The binder in these designs, a nanobody, covers a mostly helical surface of the flagellar biosynthesis protein FlgN from Gammaproteobacteria. Along this surface, valines, leucines and alanines lie among glutamines and acidic side chains.

Target sequence: MTALAAEQLIAQQLHNLQQLEELLSVEKEVLQKQSPQALTAVTEQKEALLKDIQQLDEQNAQNIILKNEVKSGIHQQEIAEIEAILLRCKDKNQVNGQIIQQSSLAAERMKNSLLENHNRSSMTYNSKGKKSGGLSSLGIKA

Starting nanobody: QVQLVETGGGLVQPGGSLRLSCTASGFDFSRSIMTWYRQAPGKQRELVAVIVPGEGATNYTDSVRGRFTISRDNTKNMVYLQMNSLKPEDTAVYYCNVLNRNSWGQGTQVTVSS

Predicted starting complex, target first:
Amino acid sequence: MTALAAEQLIAQQLHNLQQLEELLSVEKEVLQKQSPQALTAVTEQKEALLKDIQQLDEQNAQNIILKNEVKSGIHQQEIAEIEAILLRCKDKNQVNGQIIQQSSLAAERMKNSLLENHNRSSMTYNSKGKKSGGLSSLGIKA
Amino acid sequence: QVQLVETGGGLVQPGGSLRLSCTASGFDFSRSIMTWYRQAPGKQRELVAVIVPGEGATNYTDSVRGRFTISRDNTKNMVYLQMNSLKPEDTAVYYCNVLNRNSWGQGTQVTVSS
């Protein structure tokens, strides 16, 4: 099967966002403990997960069956859940960004690396190079 | 080829304890973020716990915080889930995985029933 059914695509995006929310929670703890090995693992996985979320959103935007089902309200509960998680992820990501910016000068090299990765891992870029705060395939603007 | 084998499930009374084990192979375990998920009948699979590599930050879903403890042993390539004060709502098939991986093993059944 070269494409997933619309229900499976929504479930996959929900799953990805649940993973992202948990990762952001552990990122906060790792930032406060300043564990270099754990920060490297969290940064790499955050970047990969955000890429997967973006790629799935781009794929979903081209799925006419999913587009029609979203317009008809078939997936309202799942989409509302996705929107709620996305908003919590945005809040957690903002808090983590503030922790990175407030780090001491003694950690400046690590701070600059984390800020650069944080900015690249923002959910604001899409395939068109435009910044987006949401999931356009599901009609979510965050 | 990633292989993850879950063991340690069983039938237990409310208030009881179980320790789940996960044997991992086929990837760089010591650098991986490991997870436990569970799936109750008729429900979606949900994340239960996560542990990062190194000196291991952990996090838990709210319903298990304070009762469950995730840990890892990098020398044996194993992840554990110590489950205390078990409740009927903890009844599920439990799965371990690498974060952001979407292939699942058979899991291990945990049943909490009087």
């Amino acid at each position: 099967m070269t494409a997933l059914a619309a229900e499976q695509l929504i479930a996959q995006q929900l799953h990805n966002l649940q993973q992202l929310e948990e990762l952001l929670s552990v990122e906060k703890e790792v930032l406060q403990k300043q564990s270099p090995q754990a920060l490297t693992a969290v940064t790499e996985q955050k970047e990969a997960l955000l890429k997967d979320i973006q790629q799935l959103d781009e794929q979903n935007a081209q799925n006419i069956i999913l587009k029609n089902e979203v317009k008809s309200g078939i997936h309202q509960q799942e989409i509302a859940e996705i929107e709620a998680i996305l908003l919590r992820c945005k809040d957690k990501n903002q808090v983590n960004g503030q922790i990175i910016q407030q780090s001491s000068l003694a950690a400046e090299r690590m701070k600059n690396s984390l800020l650069e990765n944080h900015n690249r891992s923002s959910m604001t870029y899409n395939s068109k190079g435009k910044k987006s705060g949401g999931l356009s395939s599901l009609g979510i603007k965050a | 080829q990633v292989q993850l084998v879950e063991t340690g499930g069983g039938l237990v009374q409310p208030g009881g304890s179980l320790r789940l084990s996960c044997t991992a192979s086929g990837f760089d375990f010591s650098r991986s973020i490991m997870t436990w998920y569970r799936q109750a009948p008729g429900k979606q699979r949900e994340l239960v716990a996560v542990i990062v590599p190194g000196e291991g930050a952990t996090n838990y879903t709210d319903s298990v915080r304070g009762r469950f403890t995730i840990s890892r042993d990098n020398t044996k390539n194993m992840v554990y889930l110590q489950m205390n004060s078990l409740k009927p709502e903890d009844t599920a098939v439990y799965y371990c995985n690498v974060l952001n991986r979407n292939s699942w093993g058979q899991g291990t059944q945990v049943t909490v029933s009087s």

Residues are numbered sequentially along each chain, not by an antibody scheme. All structures and outcomes here come from computer prediction, and none has been measured in a laboratory. Each round mutates the current lead, the best nanobody so far, and is compared with it.

## Round 1: N59D

What happens when N59D puts a negative charge on a CDR2 residue that hydrogen-bonds to the target's E22?

The design ranks better and becomes the current lead. D59 sits close to the like charge of E22, normally a liability, but it also touches the target's S25 and hydrogen-bonds to it. That new bond may outweigh the repulsion.

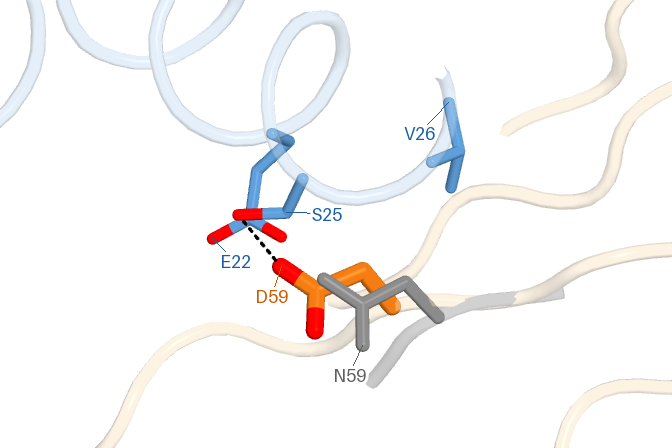
N59D is shown with the old side chain in gray, the new one in orange, and target residues E22, S25 and V26 in blue. Here and below, any dashes link polar atoms that lie close in one sampled model; the text goes by what most predictions agree on, which may be fewer bonds.

## Round 2: A57I+R101G

A57 in CDR2 touches the target's E29, while R101 in CDR3 has no lasting target contact. How does A57I+R101G fare?

Predicted binding is stronger, and both mutations are carried forward. I57 reaches the target's V30 and K33 as well as E29, while G101 finds no steady partner. Elsewhere, the binder's N100 gains a hydrogen bond to the target's Q19, and D59 lets go of the target's S25. The added nonpolar contact of isoleucine is a plausible cause, but the two mutations' effects cannot be separated.

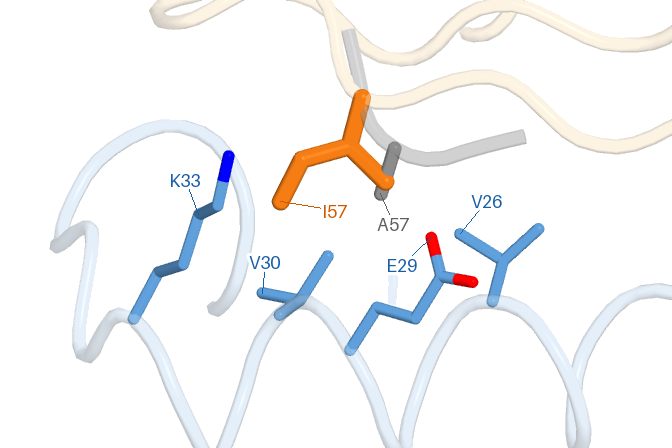
A57I is shown with target residues V26, E29, V30 and K33.

## Round 3: I57F

The binder's I57 lies against the target's E29, V30 and K33. What does an aromatic ring, I57F, do there?

Computed binding goes down sharply, so isoleucine stays. F57 still meets V30 and K33 but loses E29, suggesting that a broad, flat ring fits this stretch of helix less well.

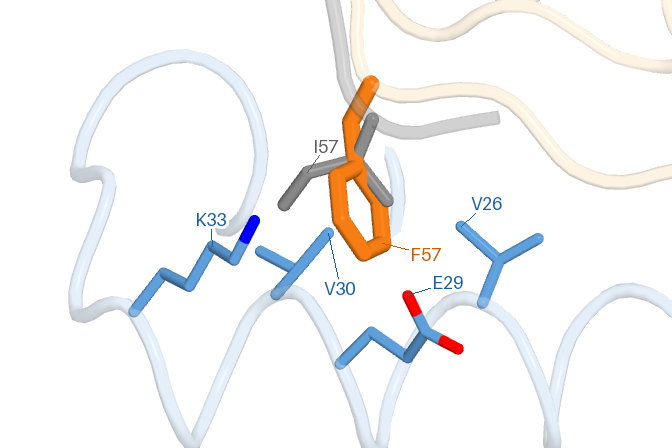
I57F is shown beside target residues V26, E29, V30 and K33.

## Round 4: P53L

How does the design respond to P53L, which replaces a CDR2 proline resting on the target's Q37 and A41?

It ranks far worse, and proline is kept. L53 touches Q37 and A38 on the target, but both it and the binder's I33 are out of contact with A41. A new salt bridge between the binder's R31 and the target's E44 does not make up the difference. Proline restricts the backbone and may hold CDR2 in a shape that suits this surface.

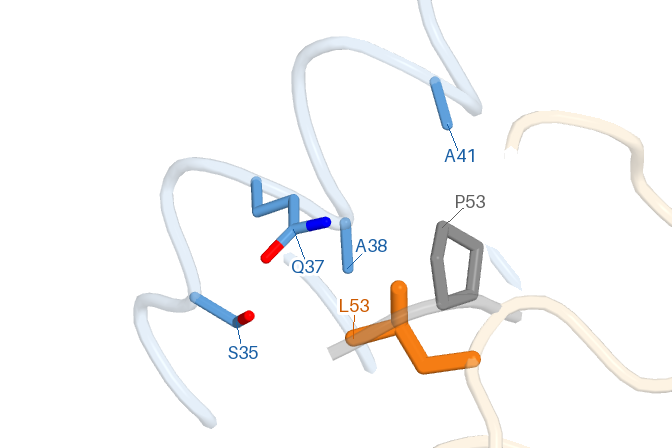
P53L is shown with target residues S35, Q37, A38 and A41.

## Round 5: D59S+N100S

The binder's D59 lies against the target's E22, while N100 in CDR3 hydrogen-bonds to the target's Q19 and D52 and touches its L49. What comes of D59S+N100S?

The pair is strongly disfavored by the calculation and is dropped. S59 hydrogen-bonds to E22, and S100 trades all the asparagine's contacts for a hydrogen bond to the target's Q45. Serine may be too short to reach L49 and D52, although neither mutation is tested alone.

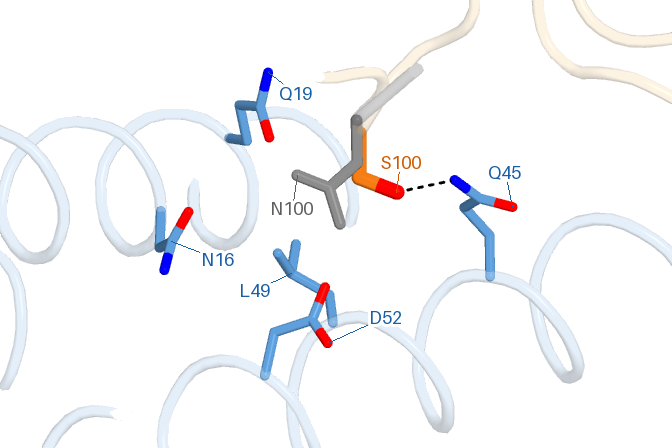
N100S is shown among target residues N16, Q19, Q45, L49 and D52.

## Round 6: I57L

What if I57L keeps the size of the side chain facing the target's E29, V30 and K33, but moves its branch point?

Predicted binding is much weaker, and the current lead stands. L57 touches the same target residues, so its contacts do not explain the result, though the binder's L99 does lose the target's Q45. Taken with I57F, this hints that the exact shape of isoleucine matters.

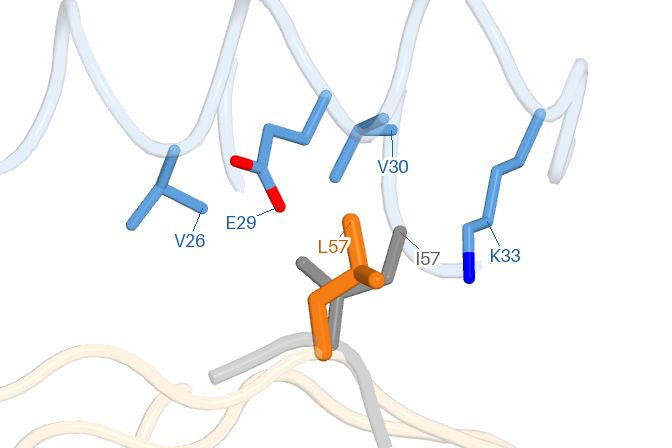
I57L is shown against target residues V26, E29, V30 and K33.

## Round 7: V50K

V50 in CDR2 touches the target's E22. What is the effect of V50K, which brings a positive charge to this spot?

The mutation is predicted to be very damaging, and valine remains. The calculation cannot place the variant reliably on the target, so no new contacts can be described. Perhaps a long, charged side chain is hard to accommodate here, even beside a glutamate.

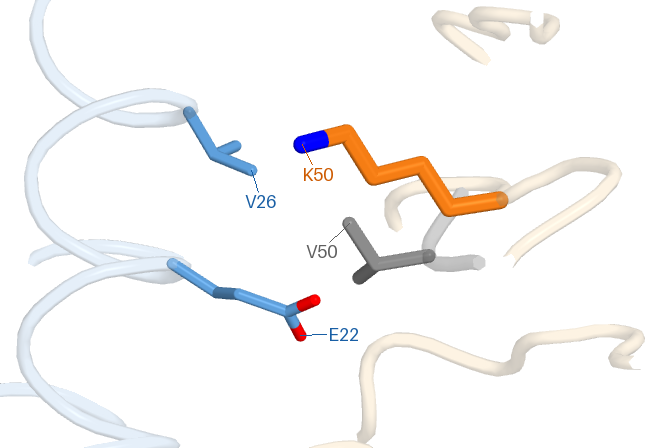
V50K is shown with target residues E22 and V26.

## Round 8: G54Q

G54 in CDR2 only grazes the target's Q37. What follows when G54Q gives it a side chain?

Computed binding is essentially unchanged, and the current lead keeps glycine. Q54 rests against Q37 and hydrogen-bonds to it, but among other shifts, the binder's V50 and D59 lose their packing against the target's E22. Gains and losses may cancel, or the new bond may be worth little in competition with water.

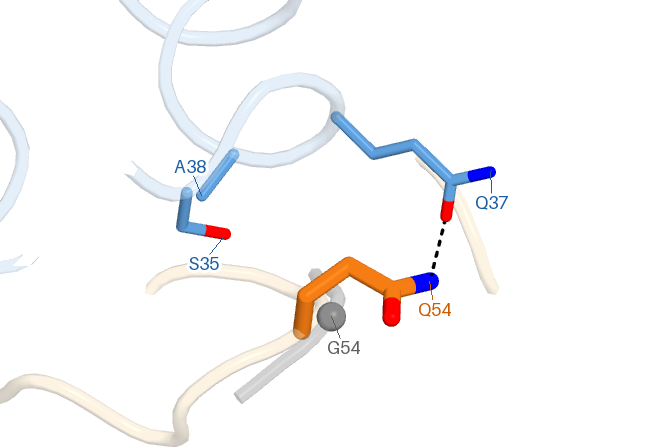
G54Q is shown near target residues S35, Q37 and A38.

## Round 9: P53F

How does P53F fare, with an aromatic ring replacing the proline that touches the target's Q37 and A41?

It ranks far worse and is set aside. No dependable model of the complex emerges, so contacts offer no explanation. The ring's bulk, the loss of proline's backbone restraint, or both could be responsible.

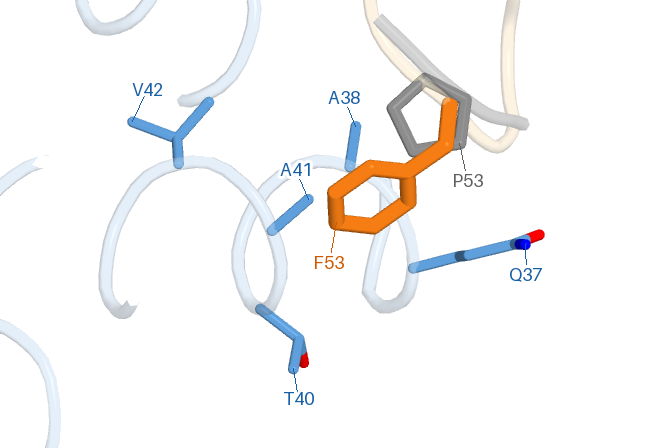
P53F, laid onto the earlier design's pose, is shown with target residues Q37, A38, T40, A41 and V42.

## Round 10: P53G

What does P53G do by removing the side chain that meets the target's Q37 and A41?

Computed binding falls steeply, and proline again stays. The nanobody's position on the target is uncertain here too. Since glycine does poorly along with the larger replacements, crowding alone is an unlikely explanation, and proline's rigid ring probably matters.

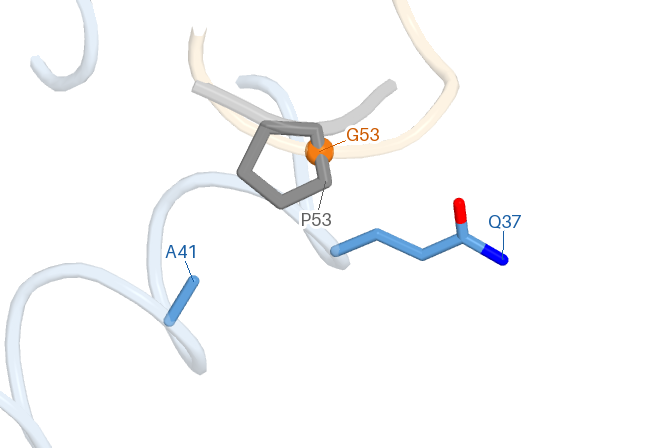
P53G is shown beside target residues Q37 and A41.

## Round 11: N100R

The binder's N100 hydrogen-bonds to the target's Q19 and D52 and leans on its L49. What happens with the longer, positively charged side chain of N100R?

The calculation favors it, and it becomes the current lead. R100 keeps the backbone hydrogen bond to Q19, though the side-chain one is lost. It lies along the target's A48 and L49 and forms a salt bridge with D52. Arginine likely suits the site because its hydrocarbon stem covers nonpolar surface while its tip reaches the acid.

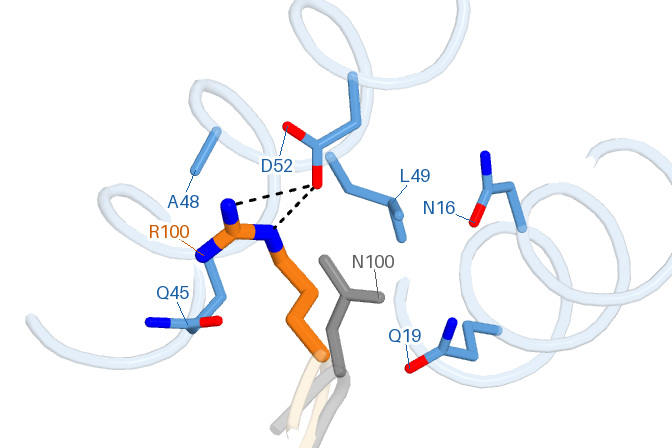
N100R is shown with target residues N16, Q19, Q45, A48, L49 and D52.

## Round 12: I33P

I33 in CDR1 sits against the target's A41, V42 and Q45. How does I33P compare?

Predicted binding is far weaker, so isoleucine is retained. P33 touches only Q45, and the binder's L47 and L99 both lose the target's Q19. Uncovering the nonpolar A41 and V42 is a likely cost, and proline may also distort the backbone.

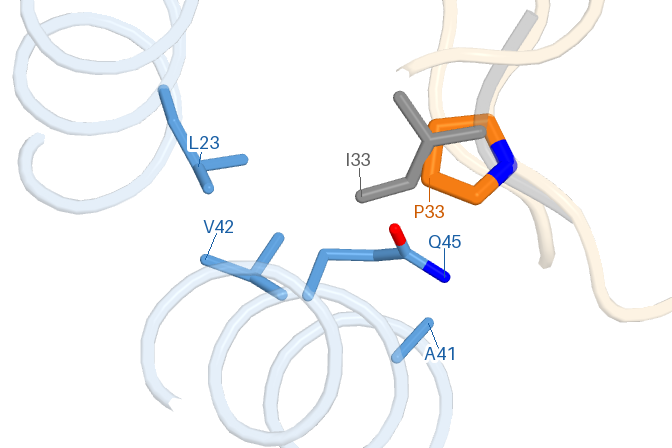
I33P is shown among target residues L23, A41, V42 and Q45.

## Round 13: R100G

The binder's R100 runs along the target's A48 and L49 and pairs with its D52. What is the result of R100G?

The design ranks much worse, and arginine stays. G100 preserves the backbone hydrogen bond to the target's Q19 but none of the side-chain contacts. This supports the inference that reaching L49 and D52 matters, as asparagine and arginine do and serine and glycine do not.

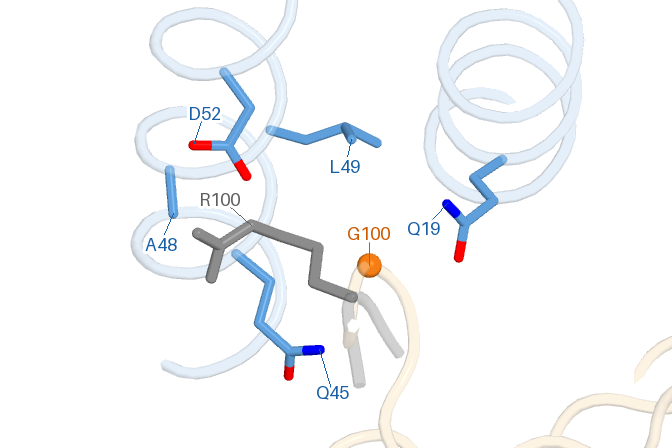
R100G is shown with target residues Q19, Q45, A48, L49 and D52.

## Round 14: P53L+G54T

In the current lead, P53 touches the target's A41 and G54 brushes its Q37. What does P53L+G54T do?

Computed binding goes down, and neither mutation is kept. L53 has no lasting target contact, T54 only skims the target's Q37 and A38, and the binder's I33 loses A41. Losing proline is again a plausible cause. The drop is smaller than in round 4, but the lead has changed, so threonine cannot be credited.

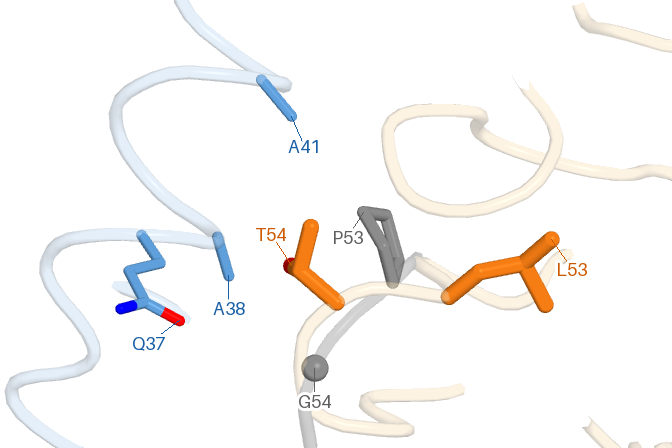
P53L+G54T is shown beside target residues Q37, A38 and A41.

## Round 15: D59N

The binder's D59 now touches the target's S25 and remains near its negatively charged E22. What happens when D59N restores the starting residue?

The reversal is predicted to be tolerated, ranking about the same, and the current lead keeps D59. N59 regains its hydrogen bond to E22. Aspartate's early advantage may have depended on the hydrogen bond to S25, which the current lead lacks.

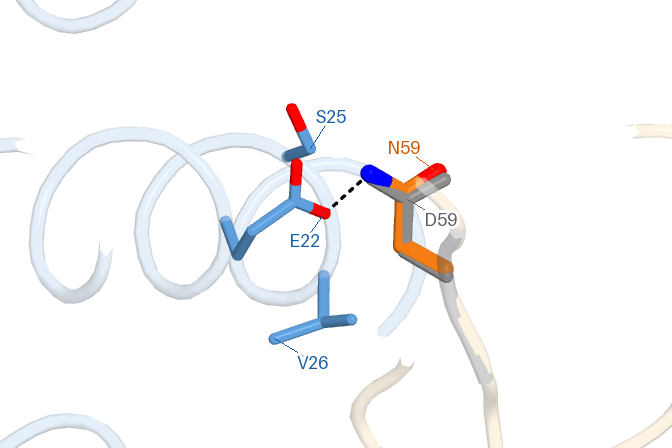
D59N is shown with target residues E22, S25 and V26.

## What this target wants from a binder

The best design overall comes from round 11 and carries A57I+D59's parent change N59D together with N100R+R101G. It ranks far better than the start, and its interface is predicted with confidence.

Final nanobody: QVQLVETGGGLVQPGGSLRLSCTASGFDFSRSIMTWYRQAPGKQRELVAVIVPGEGITDYTDSVRGRFTISRDNTKNMVYLQMNSLKPEDTAVYYCNVLRGNSWGQGTQVTVSS

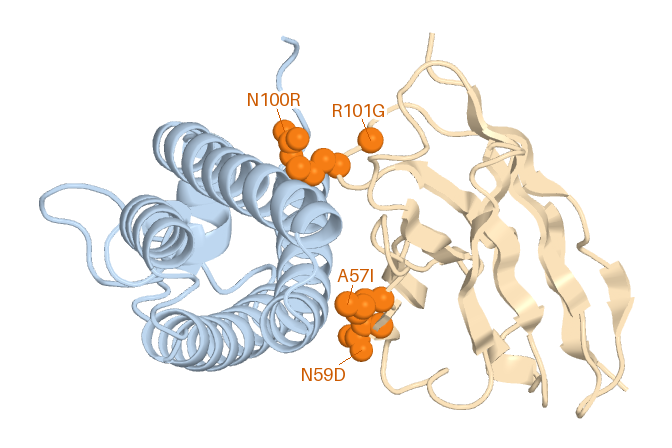
The whole final complex is shown with the target in pale blue, the binder in pale orange, and side chains that differ from the start as orange spheres.

The predictions favor closely fitted nonpolar side chains at the binder's positions 33 and 57: one isoleucine against the target's A41, V42 and Q45, and another against its E29, V30 and K33. They also favor proline at position 53, over the target's A41, and arginine at position 100, reaching across the target's A48 and L49 to D52. The binder's V52 and L99 and its framework residues Y37, Q44, L47 and W104 complete the modelled interface, but their importance is untested.

Some binder positions appear more forgiving: 59 accepts aspartate or asparagine in the final design, and 54 tolerates glutamine in an earlier one. The calculations argue against replacing P53, using leucine or phenylalanine at 57, putting proline at 33 or lysine at 50, and cutting position 100 down to a small side chain.